Biochemist: The target is a TPR_REGION domain-containing protein from Onchocercidae, possibly a single domain of it: MEWRNELDLYESGLQVCPNNAKIHYNIAKIMADNGDINRATVNYINALRLNPTYENAMNNLANIYLKYDRNIEAEQLLRKAIKIRPSFAAAWMNLGLAQLAQKRYKVNI

The starting design is a 66-residue minibinder: MSAEEEIREIVKDNAEEAIKNYKNALEFAKKKGFSDEELEELKEILIDGFVRAVLVDVDEYLEENA

Structure prediction before any mutation:
């Protein structure tokens, strides 16, 4: 599996550089892409703990929250991502989705 | 590089990201059972988000090179 080899590389890099936020971010992307949402979430949170302004990690964690109908939490992350990088198109678009999903939820309850 | 060429690159970079996210957001909403009316509303919201992002970069370029 190509993604297993890539994962092994990042995990080896983490042993050498345990405080590298980008390694956690890349592990999280691989885990999310392969359906391990729990490990993806943990690794995105670790990336944000190590780099609190990592707007790409905020956006991707927000997408996980949207998947599980945690729309308010997704919106909070996306607003932070946009504050850090106002030109972040994906975050603006996902913010709109999070807001529409909240409106839709209230109507359907 | 001319101002026009630099602005075109800003738009191109934003557009490549936006096309992927537009497609993914619509597919996600479809799987969540959004109606056709809700999907059309989402398309407008996604377009507005893209325009905001592009204009932020364009405005920054223009202010820096005024």

How does it sit?

Structural biologist: Every structure and binding effect here is a prediction, and none is measured. Two binder helices and their connecting loop cover a mostly helical patch. The binder's A18, N21, Y22 and L46 surround target M93, while its F28, F34, L42 and I45 cover target L97 and L100. Salt bridges join binder K32, E38 and E41 to target D69, R104 and K103, respectively. The far end of helix 2 meets the target's loop at P86 and S87.

Biochemist: Binder F28, in helix 1, rests against target L66, K67 and L97. Does F28K hurt or help binding?

Structural biologist: It hurts badly, by prediction. No reliable bound arrangement emerges. Lysine probably covers the leucines poorly and brings positive charge close to target K67.

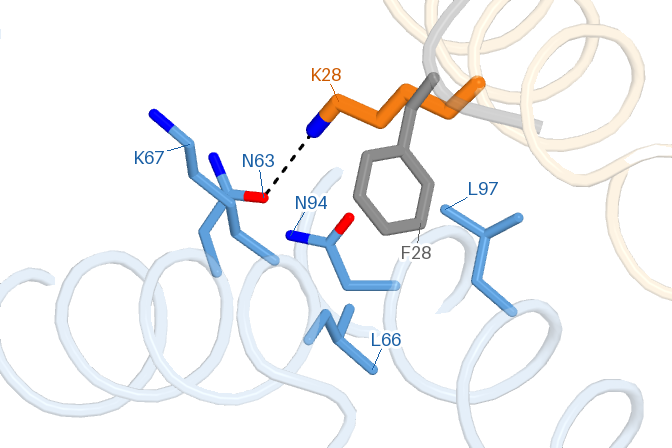
F28K near target L66, K67 and L97, with the old side chain gray, the new one orange and target residues blue. Throughout, dashed lines are the polar contacts of just the one model drawn; the text goes by what most predictions agree on, which may be fewer bonds.

Biochemist: The binder's loop residue F34 lies against target L97, L100 and R104. Does F34Q leave binding intact?

Structural biologist: No, predicted binding is severely impaired, and the binder's placement becomes uncertain. A flexible, polar amide is probably a poor substitute for a ring on those leucines.

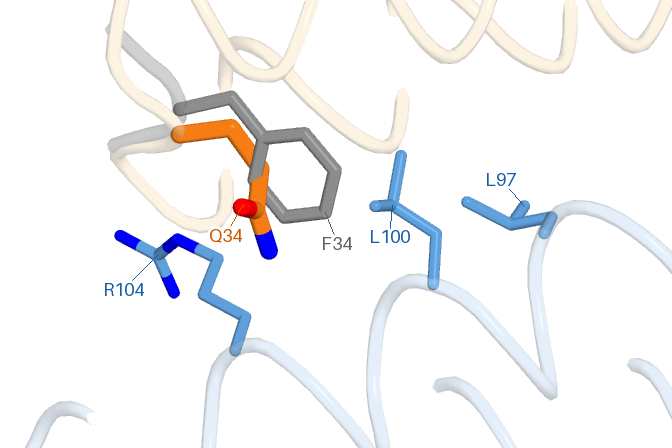
F34Q, laid onto the earlier design's pose, with target L97, L100 and R104.

Biochemist: What happens with F28E/A53D/V56L? Besides F28, that changes helix 2 residues A53, on target S87 and A89, and V56, on target P86 and S87.

Structural biologist: Binding likely drops sharply, with no dependable complex. Putting acids into close-fitting sites may be costly, but the three changes can't be separated.

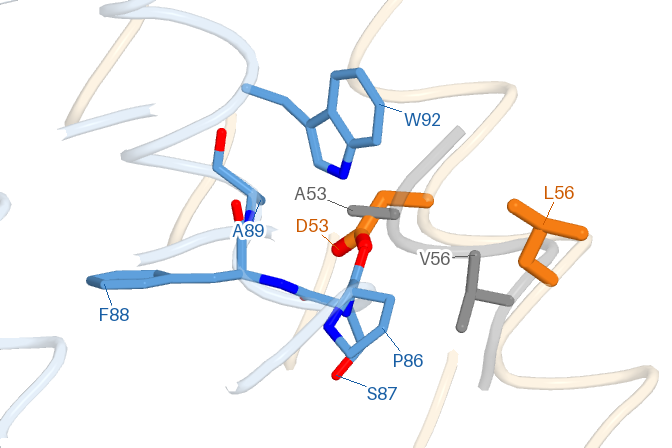
A53D and V56L, laid onto the earlier design's pose, with target P86, S87 and A89.

Biochemist: Binder A18, in helix 1, touches target M93. Does A18S strengthen or weaken the complex?

Structural biologist: It is predicted to weaken it, and the docking becomes uncertain. A hydroxyl may suit the greasy methionine less well, and serine favors helices less than alanine does.

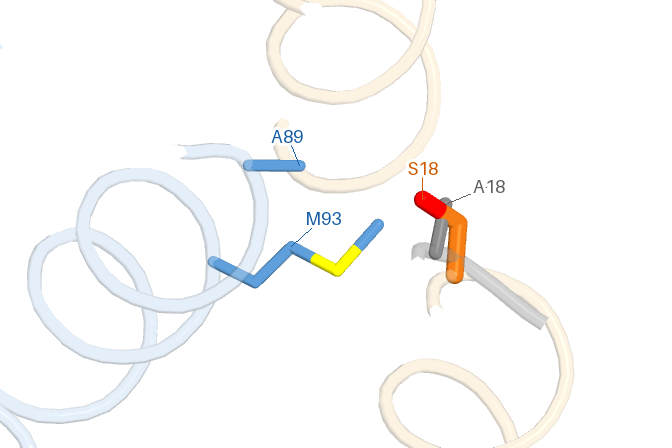
A18S beside target A89 and M93.

Biochemist: Binder D57, in helix 2, hydrogen-bonds to target S87. Does D57E improve on the best design so far?

Structural biologist: Yes, predicted binding improves, so D57E is carried forward. The glutamate only grazes S87 and the hydrogen bond is gone, so contacts don't explain the gain. Glutamate's greater liking for helices might contribute.

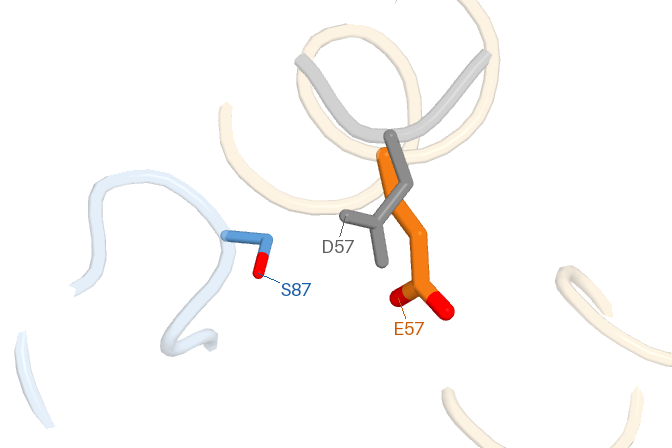
D57E beside target S87.

Biochemist: Binder L46, in helix 2, leans on target M93. Which way does L46G move binding?

Structural biologist: Neither way appreciably, in the prediction, and it isn't kept. Glycine hardly reaches M93. Binder Y22 and A25 gain contact with that methionine, and A25 with target L97, while binder N21, F34 and I45 each lose some packing. The rearrangement may offset the missing leucine.

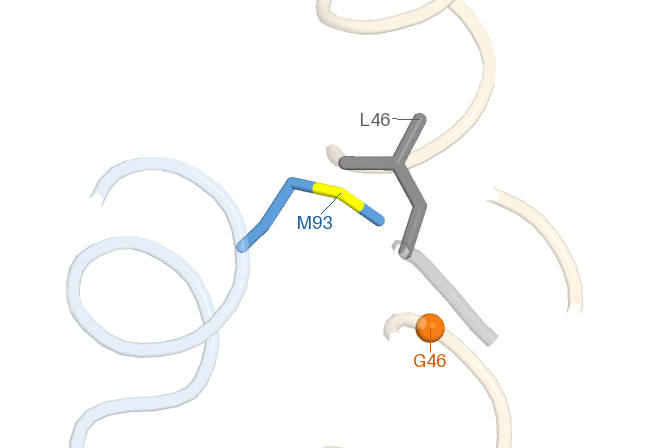
L46G beside target M93.

Biochemist: Binder A25, in helix 1, just brushes target L97. Does A25Y hurt or help?

Structural biologist: It is expected to hurt. Yet the tyrosine lies against target M93, N94 and L97 and hydrogen-bonds to the backbone of A90. Those additions don't explain a loss, though the ring may crowd a space that suits alanine.

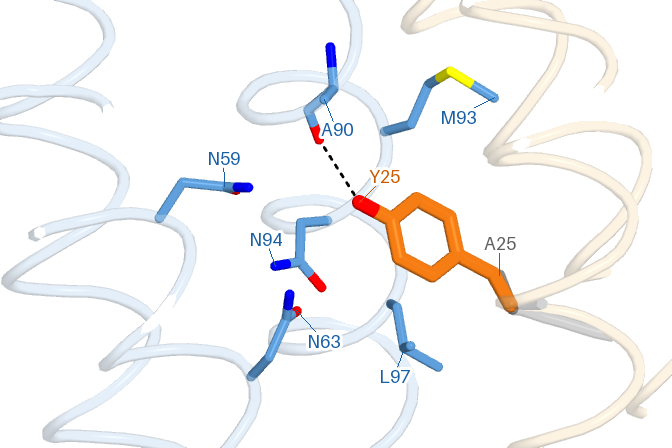
A25Y among target A90, M93, N94 and L97.

Biochemist: With E57 now in place, does F34Q, replacing the ring on target L97, L100 and R104, leave binding intact?

Structural biologist: No, predicted binding again falls steeply, without a trustworthy placement. The distant glutamate apparently can't make up for the ring.

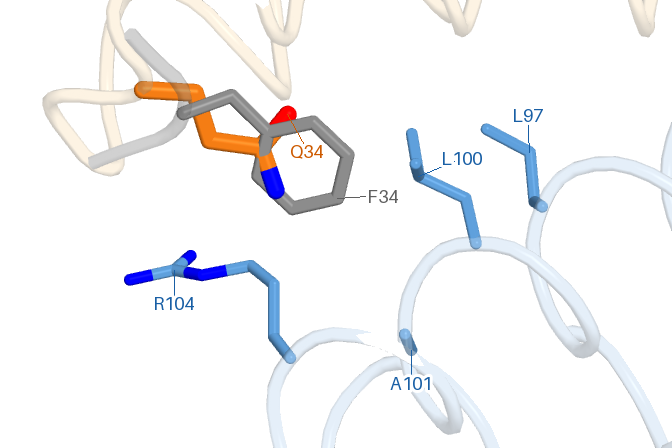
F34Q near target L97, L100 and R104.

Biochemist: Binder L42, in helix 2, sits against target L97 and L100. What happens with L42I?

Structural biologist: Binding likely goes far down, and no convincing complex forms. Isoleucine is as large and greasy as leucine but branches nearer the backbone, so shape probably matters here.

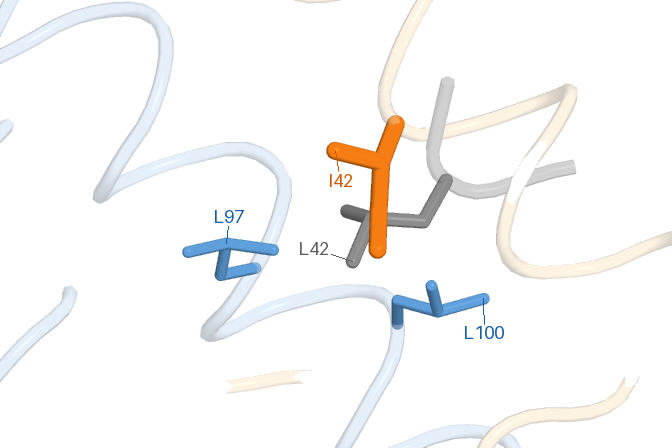
L42I beside target L97 and L100.

Biochemist: Does A18R/K32T/F34G strengthen or weaken the complex? A18 touches target M93, F34 covers the leucines and R104, and K32, in helix 1, bonds to target D69 and the K67 backbone.

Structural biologist: It weakens it greatly in the prediction, leaving the binding mode unresolved. Losing the ring, losing the salt bridge or crowding M93 could each be responsible.

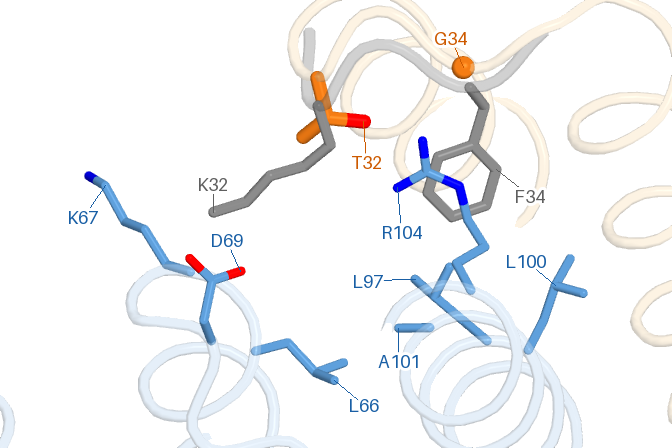
F34G and K32T, laid onto the earlier design's pose, with target K67, D69, L97, L100 and R104.

Biochemist: Does F34Y, at that same loop contact with target L97, L100 and R104, improve on the best design so far?

Structural biologist: Yes, predicted binding improves greatly, and Y34 joins E57. Tyrosine stays against L100 and R104, though no longer L97. It keeps the ring that glutamine and glycine lack, and its hydroxyl may suit the polar edge near the arginine, although no new hydrogen bond shows up.

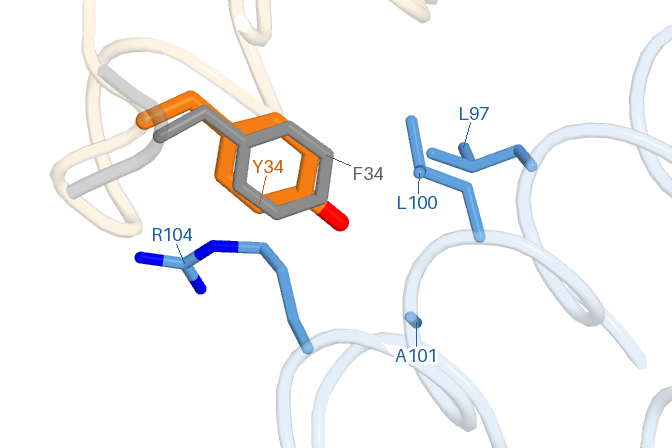
F34Y near target L97, L100 and R104.

Biochemist: Binder A53 now nestles against target S87, A89 and W92. Which way does A53G move binding?

Structural biologist: Steeply downward, by prediction. Glycine only skims those residues and P86, and binder K32 loses its hydrogen bond to the target's K67 backbone. With these neighbors, removing the methyl may loosen the binder's seating.

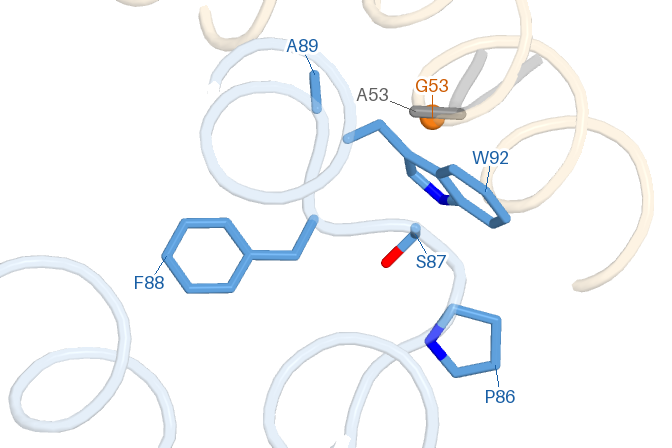
A53G near target S87, A89 and W92.

Biochemist: Binder N14, in helix 1, lightly touches target S87 and A89. Does N14Q hurt or help?

Structural biologist: Neither, as modelled, so N14 stays. The longer amide hydrogen-bonds to the S87 backbone, but at the rim such a bond may simply replace one with water.

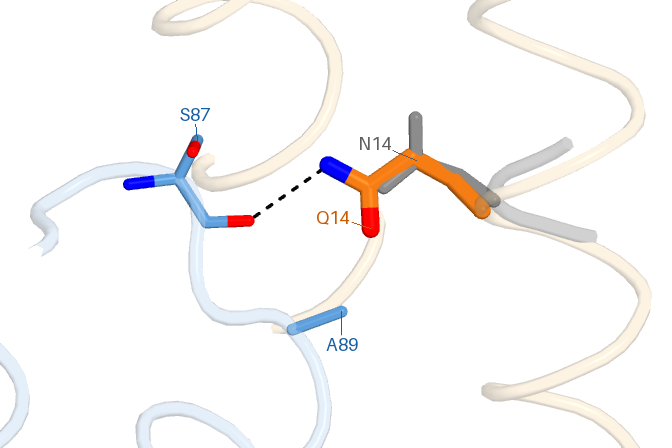
N14Q near target S87 and A89.

Biochemist: Binder K32 pairs with target D69 and hydrogen-bonds to the K67 backbone. Does K32R leave binding intact?

Structural biologist: No, it is predicted to impair it. Arginine keeps both interactions, and its backbone also hydrogen-bonds to target R104, so the contacts leave the decline unexplained.

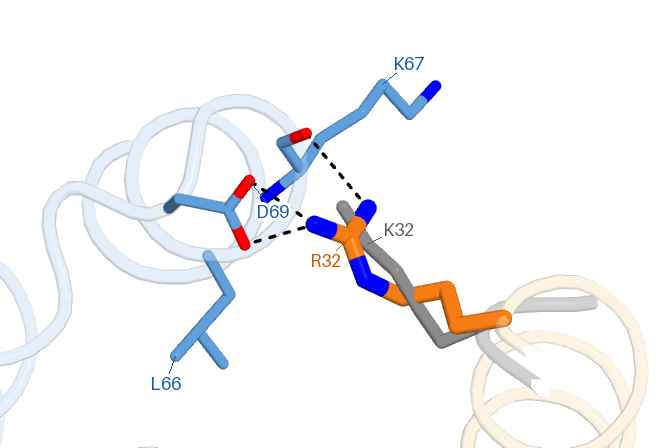
K32R near target K67 and D69.

Biochemist: What happens with A25T/F28Q/E41Q? A25 grazes target L97, F28 covers L66, K67 and L97, and E41, in helix 2, pairs with target K103.

Structural biologist: Binding likely goes down. T25 meets L97, and binder K32 gains a hydrogen bond to the target's L66 backbone, but Q28 has no lasting contact and Q41 merely brushes L100. The lost ring and salt bridge are both plausible causes.

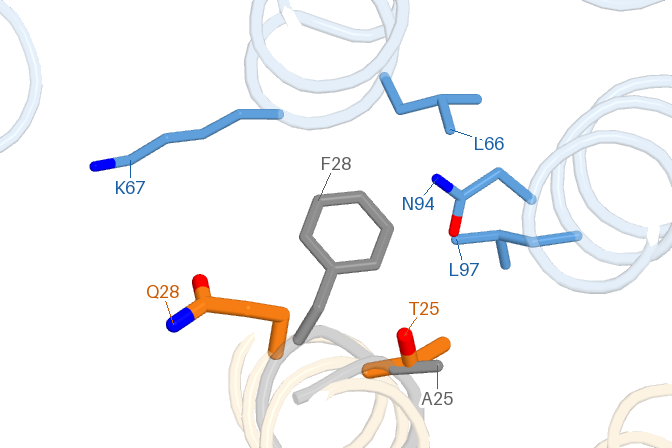
F28Q and A25T near target L66, K67 and L97.

Biochemist: Binder Y22, in helix 1, now only skims target M93. Does Y22W strengthen or weaken the complex?

Structural biologist: It weakens it substantially, by prediction. Tryptophan's contact with M93 is just as faint, so the interface offers no explanation. The larger ring might disturb the binder's own packing.

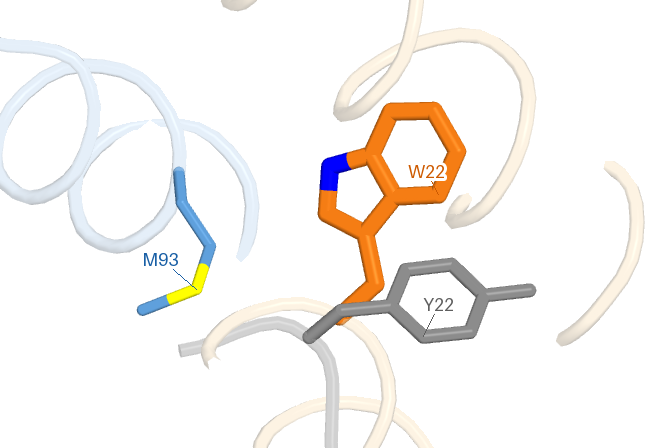
Y22W beside target M93.

Biochemist: Returning to binder L42, on target L97 and L100, does L42V improve on the best design so far?

Structural biologist: No, predicted binding declines sharply. Valine keeps L97 but loses L100, while binder I45 gains target M93 and binder F28 slips off target K67. As with isoleucine, early branching seems a poor fit.

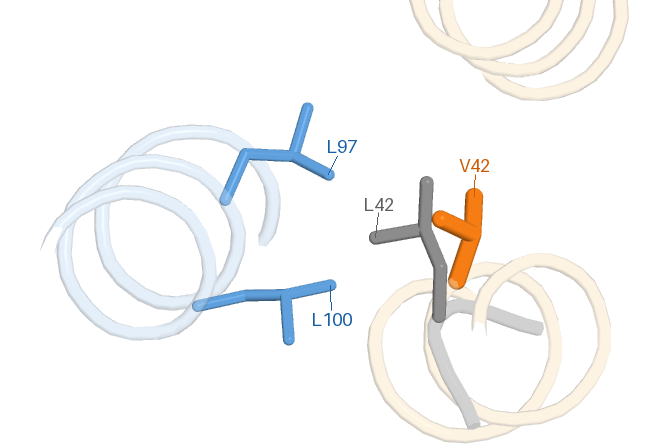
L42V beside target L97 and L100.

Biochemist: Which way does E17G/A25F/L46F move binding? E17, in helix 1, grazes target F88 and A90, A25 grazes L97, and L46 rests on M93.

Structural biologist: Far downward, in the prediction. G17 makes no stable contact, both new rings reach L97, and F46 retains M93, which binder I45 now also meets. But binder F28 leaves L66 and L97, and binder N21 leaves A90. The added rings may displace existing packing, though no single change can be blamed.

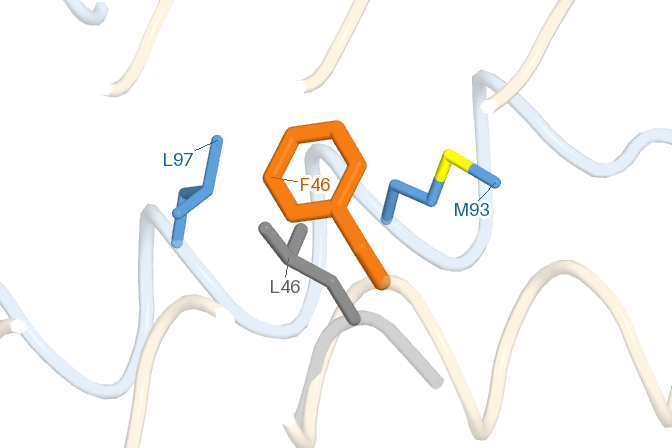
L46F beside target M93 and L97.

Biochemist: Does N21T/R52K/A53G hurt or help? N21, in helix 1, contacts target A90 and M93. In helix 2, R52 lies on W92, and A53 on S87, A89 and W92.

Structural biologist: It is predicted to help, and all three are kept. T21 and K52 preserve their predecessors' contacts, while G53 touches the target only faintly. Binder E17 settles onto A90, and binder F50 onto M93. Since A53G alone fared far worse, its effect seems to depend on its companions, perhaps through a reseating of the helices. None earns individual credit.

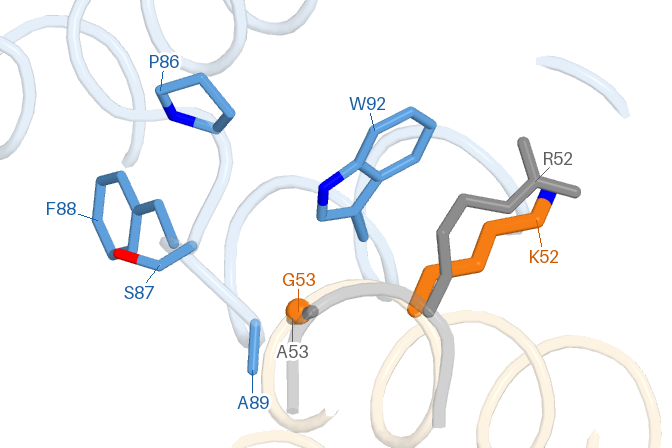
A53G and R52K near target S87, A89 and W92.

Biochemist: Which design is best overall?

Structural biologist: That one, carrying N21T/F34Y/R52K/A53G/D57E. It has a confidently modelled interface and is predicted to bind far better than the start: MSAEEEIREIVKDNAEEAIKTYKNALEFAKKKGYSDEELEELKEILIDGFVKGVLVEVDEYLEENA

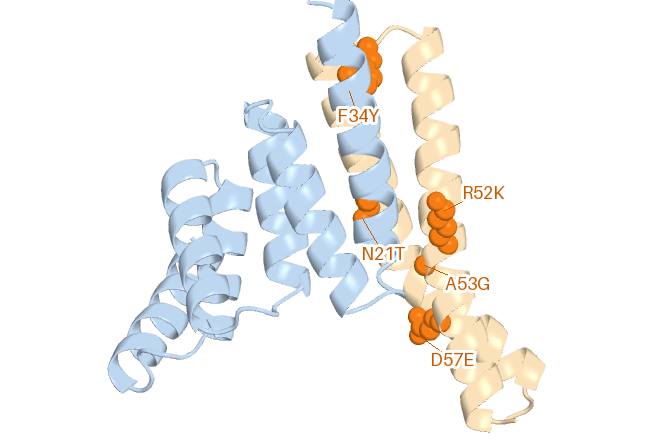
The final complex, with the target pale blue, the binder pale orange and side chains that differ from the start as orange spheres.

Biochemist: So what does this target want from a binder?

Structural biologist: The predictions favor well-fitted hydrophobic cover for target L66, M93, L97 and L100. On the binder, that means phenylalanine at 28, a ring at 34, preferably tyrosine, and leucine at 42. Near M93 they favor alanine at 18 and 25 and tyrosine over tryptophan at 22, while 46 tolerates glycine. At the rim they prefer lysine to arginine at 32, facing target D69, and glutamate to aspartate at 57. The best design also retains E38 and E41 opposite target R104 and K103, though neither was changed alone.

They disfavor replacing the rings at 28 or 34 with charged or amide side chains, early branching at 42, bulk at 25, and glycine at 53 without the accompanying T21 and K52. An extra hydrogen bond is no guarantee of better predicted binding.